Client: My target is an ArsR/SmtB family transcription factor from Hyphomicrobiales: MANETSPTPKQDVDGAVAIFTALADPARLRLLVHMARGEAAVSDLAVATGGRLTTVSARLRVLLSARLVARRRDGRSVLYRLADAHVLMLVSNALDHARETRRP

The starting antibody Fv, numbered sequentially along each chain, is: VH: DVQLVESGGGLVQPGGSRKLSCAASGFTFSDYDMHWVRQAPEKGLEWVAYINDKGDMKYYADTVKGRFTISRDNPKNTLFLQMTSLRSEDTAMYYCARPDPYAPQPGSGMGVWGAGTTVTVSS VL: DIQLTQSPASLAVSLGQRVTISCRASESVYKYLMENLQWYQQKPGQPPKLLIYAASNLASGVPARFSGSGSGTDFSLNIHPVEEDDIAMYFCQQHNFESSTFGGGTKLEIK

Here is the predicted structure of the unmutated complex.
Amino acid sequence: MANETSPTPKQDVDGAVAIFTALADPARLRLLVHMARGEAAVSDLAVATGGRLTTVSARLRVLLSARLVARRRDGRSVLYRLADAHVLMLVSNALDHARETRRP
Amino acid sequence: DVQLVESGGGLVQPGGSRKLSCAASGFTFSDYDMHWVRQAPEKGLEWVAYINDKGDMKYYADTVKGRFTISRDNPKNTLFLQMTSLRSEDTAMYYCARPDPYAPQPGSGMGVWGAGTTVTVSS
Amino acid sequence: DIQLTQSPASLAVSLGQRVTISCRASESVYKYLMENLQWYQQKPGQPPKLLIYAASNLASGVPARFSGSGSGTDFSLNIHPVEEDDIAMYFCQQHNFESSTFGGGTKLEIK
Repeated sequence: MANETSPTPKQDVDGAVAIFTALADPARLRLLVHMARGEAAVSDLAVATGGRLTTVSARLRVLLSARLVARRRDGRSVLYRLADAHVLMLVSNALDHARETRRP
Repeated sequence: DVQLVESGGGLVQPGGSRKLSCAASGFTFSDYDMHWVRQAPEKGLEWVAYINDKGDMKYYADTVKGRFTISRDNPKNTLFLQMTSLRSEDTAMYYCARPDPYAPQPGSGMGVWGAGTTVTVSS
Repeated sequence: DIQLTQSPASLAVSLGQRVTISCRASESVYKYLMENLQWYQQKPGQPPKLLIYAASNLASGVPARFSGSGSGTDFSLNIHPVEEDDIAMYFCQQHNFESSTFGGGTKLEIK
């Protein structure tokens, strides 16, 4: 049982809502699932998801703003990745729970 | 160019303490999760500890939990393993290791290893 | 606590032959959207070298004669054709952040 409690700060709740809002799109979620396998350039993600470069770039911008992905420069290429292990766990847990609720 | 160099090993008596260091170079250290793995003489590999890129997520093998502490100093590109209450079964070569390819998932594997540093626990 | 059982513990084969090393997990290693099973090669006096990650992905610089397969609890490392440079110990590994285990190892020799 929890013996030490503090009210969850309003900014933490607002931050969590922003994260869930960014995840509430199938196309953005599919990008995160792909990046769970490793870093990728926008062109790689466009091929993998069948999307146009401009559309994939716009989706990545939303994910960057929500701090769900990070990017780094590798030469002239920009590589995108999941921001950290917490994001991986969040996405994985959501998908696992969704699968569980579909079982008869 | 990518390099991990362990140091701080040596002979120590049972019950003693030792702090291992791992100096990283050739990559942006603060972007990577890190591991310690050990290998007793003529034995298999044993994972020891994990620390994430920020240092706020740490996990330990049951065999070392409560006795060993993993930490990192990102400005100095250094990973540490503080060992206390050392036992004869802690005698091993200690490696630091980094994921390669990078990803924040466990399945990327440890593609970069140091050469190791030996800790010998003997009276 | 996931146990990994490797078989065989050792083997000797002729150059050019095919080698298959098995790794069986006590429970599924599928987590975080992938099979968390790696293969390493270790030669005497050297640190381990990553061969295969996420069950079937070839690590950079590793020859194509190495391949990995499997899912859930049953995994294999395949080497074909075996070359003299392949004399080594081979380890499987699983990792899920909170714990990681290695198999007991398989010693490969050329007869």

How does it sit?

Consultant: Heavy-chain CDR-H3 lies across target A36, R37, E39, R81, L82 and D84, while heavy-chain D31 pairs with R81. The light chain covers a largely hydrophobic helical patch including V33, L88, M89 and L95. All structures and outcomes here are model predictions, untested by experiment.

Client: Heavy-chain Y102 packs against target E39 and R81 and hydrogen-bonds to R81. What does Y102R do?

Consultant: Predicted affinity rises, and this becomes the working design. The arginine forms a salt bridge with E39, which probably outweighs the cost of lying against the target's positively charged R72 and R81.

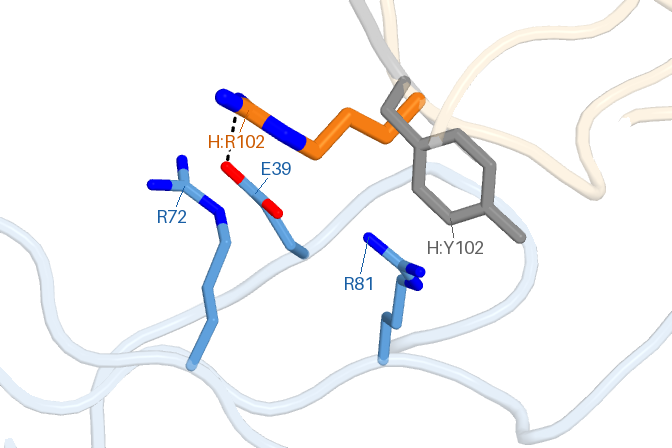
Heavy-chain Y102R near target E39, R72 and R81, with the old side chain gray, the new one orange and target residues blue. Dashes in these pictures mark polar contacts in a single prediction; a bond that most other predictions lack is treated as absent in the text.

Client: What about heavy-chain D31E with light-chain Y32T? D31 pairs with target R81, and Y32 rests on L88 and M89.

Consultant: The calculation disfavors this mutant. Glutamate keeps the charge but loses the salt bridge, and threonine only grazes target S92 and D96. Either loss could be responsible.

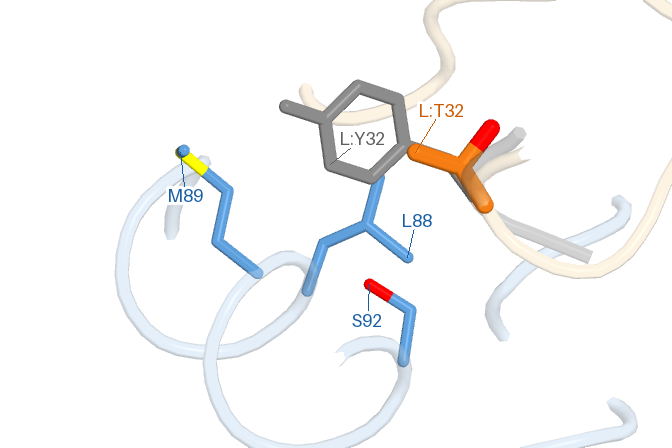
Light-chain Y32T with target L88, M89 and S92.

Client: Heavy-chain Q105 hydrogen-bonds to the target's R37 backbone, and heavy-chain P106 touches L88. Suppose they become Q105W and P106A, alongside light-chain Y32D?

Consultant: That gives a large predicted loss. Tryptophan lies against target R81, L82 and L88 instead, alanine hardly reaches L88, and aspartate gives up M89 while hydrogen-bonding to S92. Heavy-chain D31 also loses its salt bridge, so the bulky tryptophan may be rearranging the interface.

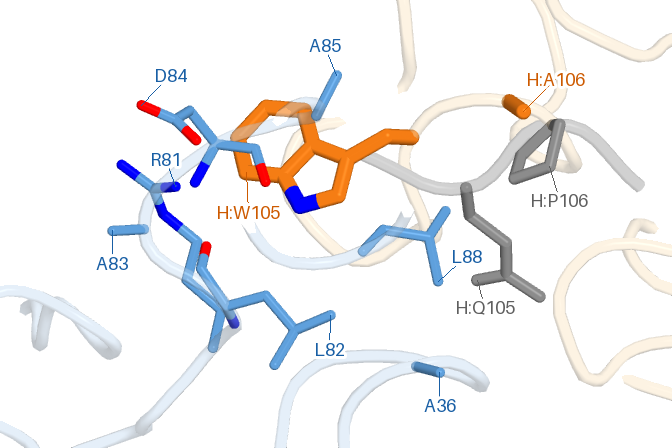
Heavy-chain Q105W and P106A with target A36, R81 to A85, and L88.

Client: And heavy-chain D56L with light-chain F97G? D56 has no steady target contact, while F97 sits on A85, L88 and M89.

Consultant: Predicted affinity falls sharply, and the complex cannot be placed reliably. Stripping an aromatic ring from a hydrophobic patch is a plausible cause, though D56L may contribute.

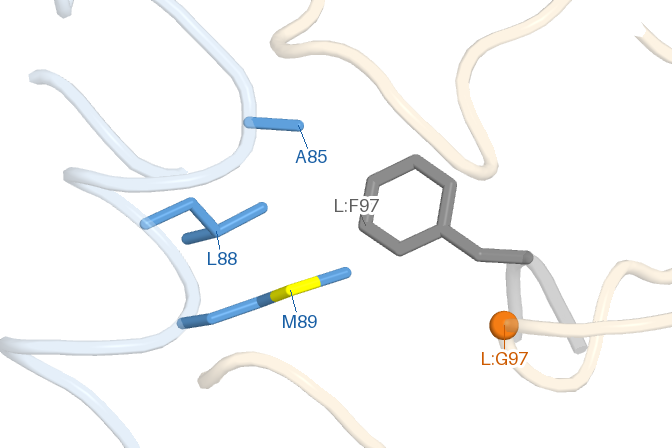
Light-chain F97G with target A85, L88 and M89.

Client: Light-chain L33 nestles against target V33, S92 and L95. How does L33I fare?

Consultant: It is strongly disfavored by the calculation. Isoleucine keeps those neighbors and adds A36, so its own contacts don't explain the result. Heavy-chain Q105 loses target R37 and P106 loses L88, hinting that branching nearer the backbone shifts the fit.

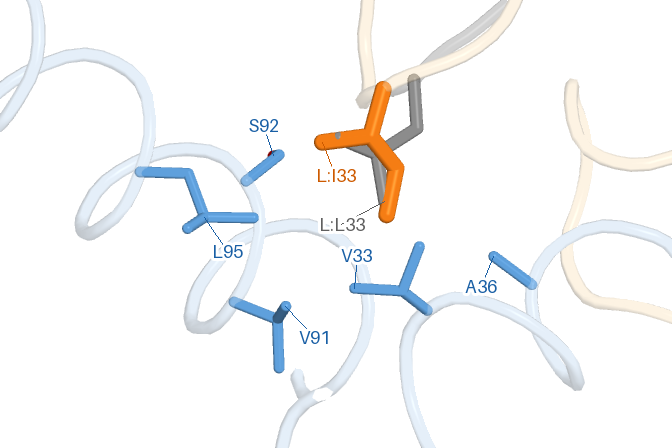
Light-chain L33I with target V33, A36, V91, S92 and L95.

Client: Heavy-chain R102 pairs with target E39, and heavy-chain P104 lies on L82, D84 and A85. What happens with R102H and P104I?

Consultant: Predicted affinity is lower. Histidine hydrogen-bonds to target E39 and R72 without a salt bridge, and isoleucine leaves the proline's site, just brushing A36 and R81. Both changes may cost something.

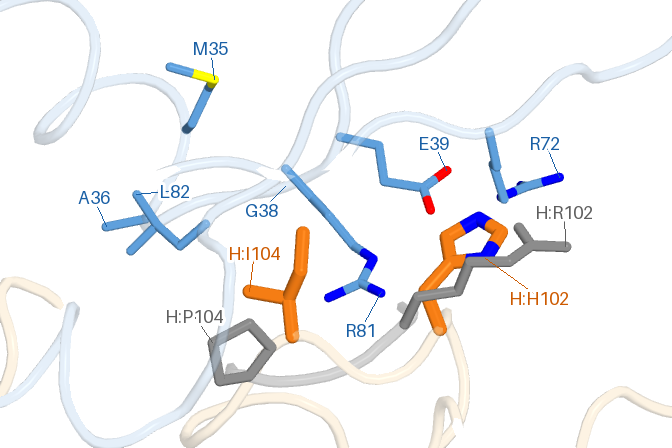
Heavy-chain R102H and P104I with target M35, A36, G38, E39, R72, R81 and L82.

Client: How about heavy-chain N52T and Q105V? N52 makes no lasting contact, and Q105 has that hydrogen bond to the target's R37 backbone.

Consultant: The pair is expected to enhance affinity and joins the working design. Valine rests on R37 without the bond, and threonine skims A85. Heavy-chain D56 and M57 now engage target H86, and P104 reaches L88. The interface may settle more snugly, but neither mutation can be credited alone.

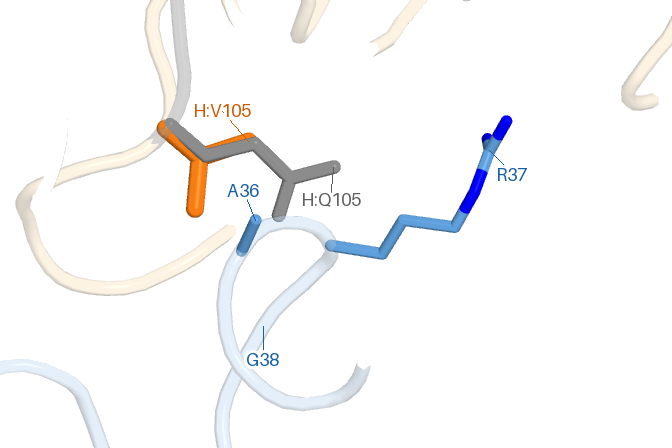
Heavy-chain Q105V with target A36, R37 and G38.

Client: Consider heavy-chain T52I and P104R with light-chain F97V. T52 skims target A85, P104 covers L82, D84, A85 and L88, and F97 covers A85, L88 and M89.

Consultant: Predicted affinity is much lower, with no trustworthy arrangement of the complex. A long charged residue replacing proline and a small one replacing phenylalanine could each disrupt packing around target A85 and L88.

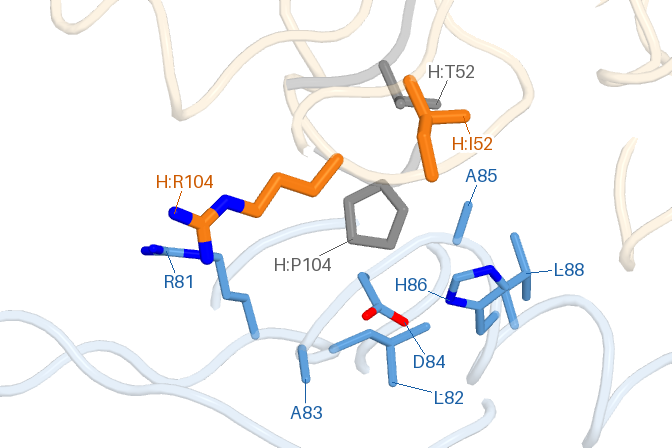
Heavy-chain P104R and T52I with target R81 to H86 and L88.

Client: Heavy-chain P101 and M110 and light-chain S100 have no steady target contacts. What comes of P101S, M110I and S100G?

Consultant: They bring a predicted gain and are carried forward. Serine barely reaches target R37 and the others stay off the interface, so contacts offer little explanation. An effect on loop shape or flexibility is possible.

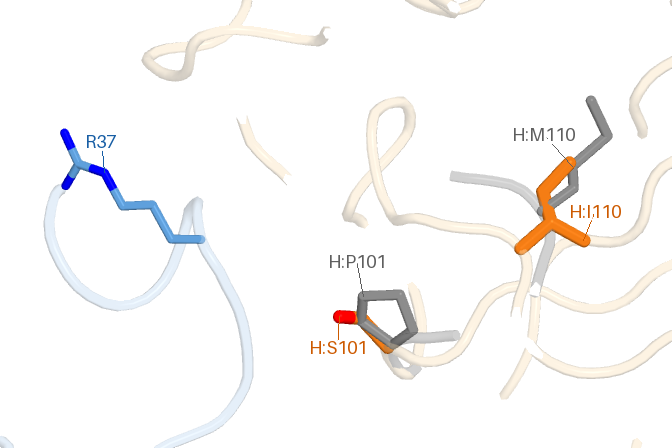
Heavy-chain P101S and M110I with target R37.

Client: Heavy-chain M57 lies on target A85, H86 and M89, and R102 still pairs with E39. What about M57H with R102L?

Consultant: This mutant is expected to reduce affinity greatly. Histidine hydrogen-bonds to H86 but abandons A85 and M89. Leucine packs among E39, R72 and R81 with no charge to offer, and heavy-chain D56 and A103 lose hydrogen bonds. The loss of both hydrophobic cover and charge pairing probably matters.

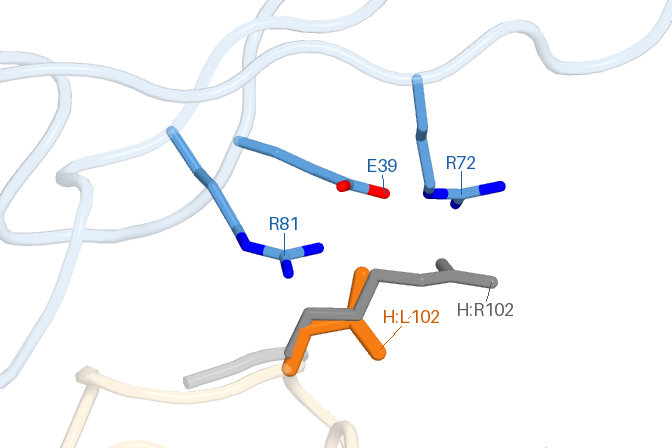
Heavy-chain R102L with target E39, R72 and R81.

Client: Heavy-chain A103 makes a backbone hydrogen bond to target R81. And A103P?

Consultant: Predicted affinity falls steeply. That bond disappears, along with heavy-chain D31's salt bridge to R81 and D56's bond to H86. Proline lacks a backbone NH and restricts the backbone's shape, either of which could unsettle the loop.

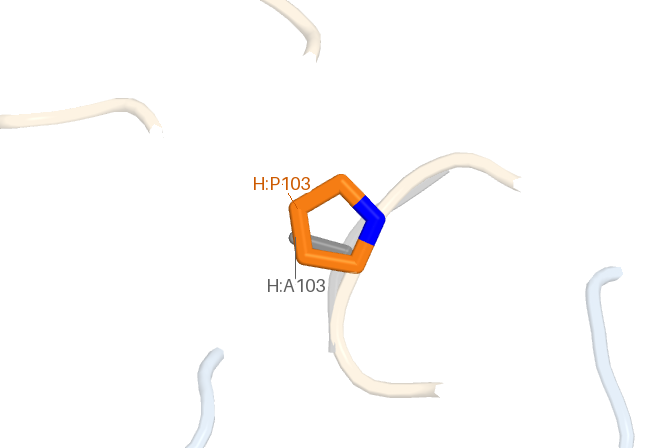
Heavy-chain A103P, with no target residue close enough to be drawn.

Client: What does heavy-chain P104H do by itself, given the proline's contacts with target L82, D84, A85 and L88?

Consultant: The predicted loss is large. Histidine keeps D84 and A85 but loses both leucines, and the hydrogen bonds from heavy-chain A103 and D56 vanish. Proline's compact ring seems both to fit this spot and to hold the loop in place.

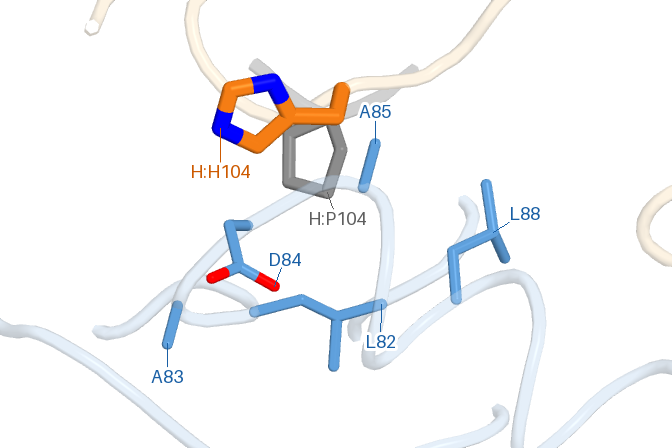
Heavy-chain P104H with target L82 to A85 and L88.

Client: Heavy-chain R102 pairs with target E39 and lies against R72 and R81. What if R102Y restores the tyrosine?

Consultant: Predicted affinity is lower. Tyrosine packs against the same residues and hydrogen-bonds to R72, but the salt bridge goes, as do heavy-chain A103's bond to R81 and P104's contact with L88. This supports the inference that charge pairing with E39 matters.

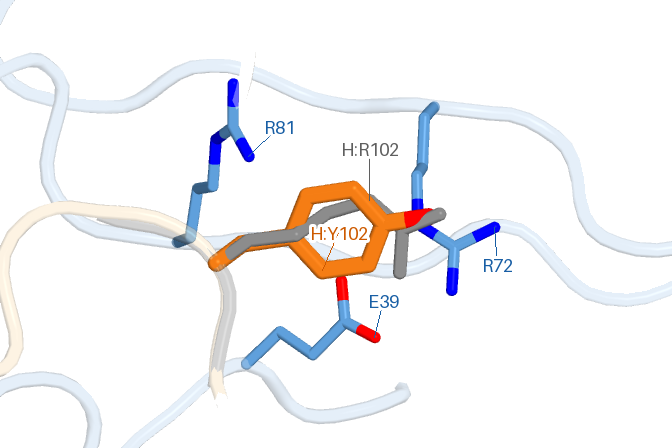
Heavy-chain R102Y with target E39, R72 and R81.

Client: How do heavy-chain M57V and V105I fare with light-chain L33V? M57 covers target A85, H86 and M89, V105 touches R37, and L33 meets V33, A36, S92 and L95.

Consultant: The calculation disfavors them. Heavy-chain V57 scarcely reaches H86, and I105 moves to A36 and G38. Light-chain V33 trades its packing for a backbone hydrogen bond to R37. The valines may be too short to cover their hydrophobic sites.

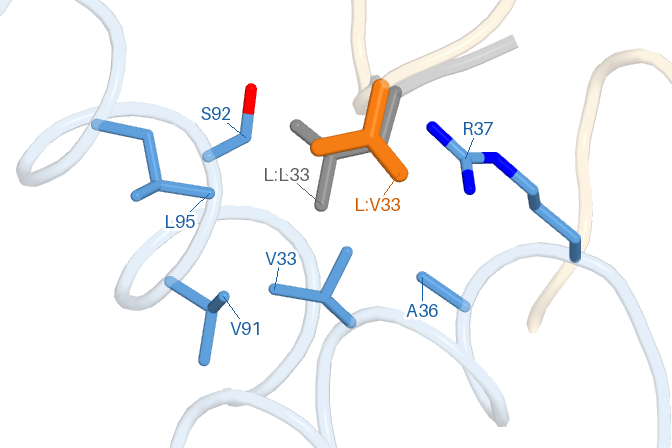
Light-chain L33V with target V33, A36, R37, V91, S92 and L95.

Client: And heavy-chain P104E with light-chain Y32T? The proline lies on target L82, D84, A85 and L88, the tyrosine on L88 and M89.

Consultant: A sharp predicted loss follows, and no binding mode is modelled with confidence. Glutamate would bring negative charge beside target D84 and the leucines, while threonine removes aromatic cover. Their effects cannot be separated.

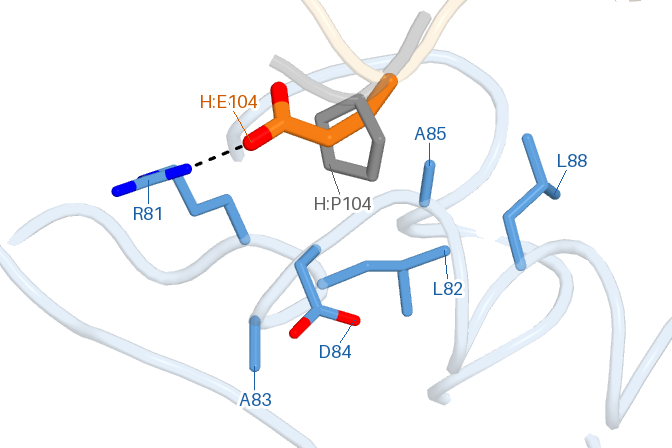
Heavy-chain P104E with target R81 to A85 and L88.

Client: Which design comes out best?

Consultant: The one carrying heavy-chain N52T, P101S, Y102R, Q105V and M110I with light-chain S100G. Its predicted affinity is far higher than the starting design's, and its interface is confidently modelled: VH: DVQLVESGGGLVQPGGSRKLSCAASGFTFSDYDMHWVRQAPEKGLEWVAYITDKGDMKYYADTVKGRFTISRDNPKNTLFLQMTSLRSEDTAMYYCARPDSRAPVPGSGIGVWGAGTTVTVSS VL: DIQLTQSPASLAVSLGQRVTISCRASESVYKYLMENLQWYQQKPGQPPKLLIYAASNLASGVPARFSGSGSGTDFSLNIHPVEEDDIAMYFCQQHNFESGTFGGGTKLEIK

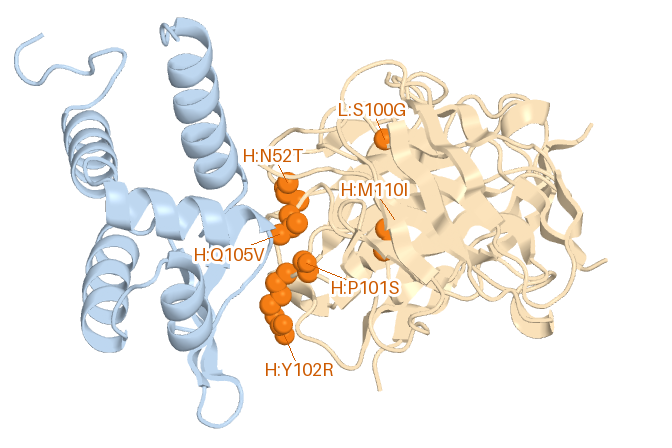
The whole final complex, with the target pale blue, the binder pale orange and side chains that differ from the start as orange spheres.

Client: So what does this target want from a binder?

Consultant: The predictions favor hydrophobic cover over target A85, L88 and M89, supplied by heavy-chain M57, P104 and P106 and the aromatic light-chain Y32 and F97. Beside target V33 and L95, they prefer leucine at light-chain 33, even over isoleucine.

Around that patch they favor matched polar partners. Heavy-chain R102 pairs with target E39, D31 with R81 and K54 with D84, while D56 hydrogen-bonds to H86 and the A103 backbone to R81. Compact heavy-chain V105 suits target R37.

The clearest things to avoid, each seen alone, are proline at heavy-chain 103, histidine at 104, tyrosine in place of R102, and isoleucine at light-chain 33. Shrinking the light-chain aromatics or heavy-chain M57, putting charge at heavy-chain 104, or placing tryptophan at 105 is also disfavored, though that evidence comes only from combined mutations.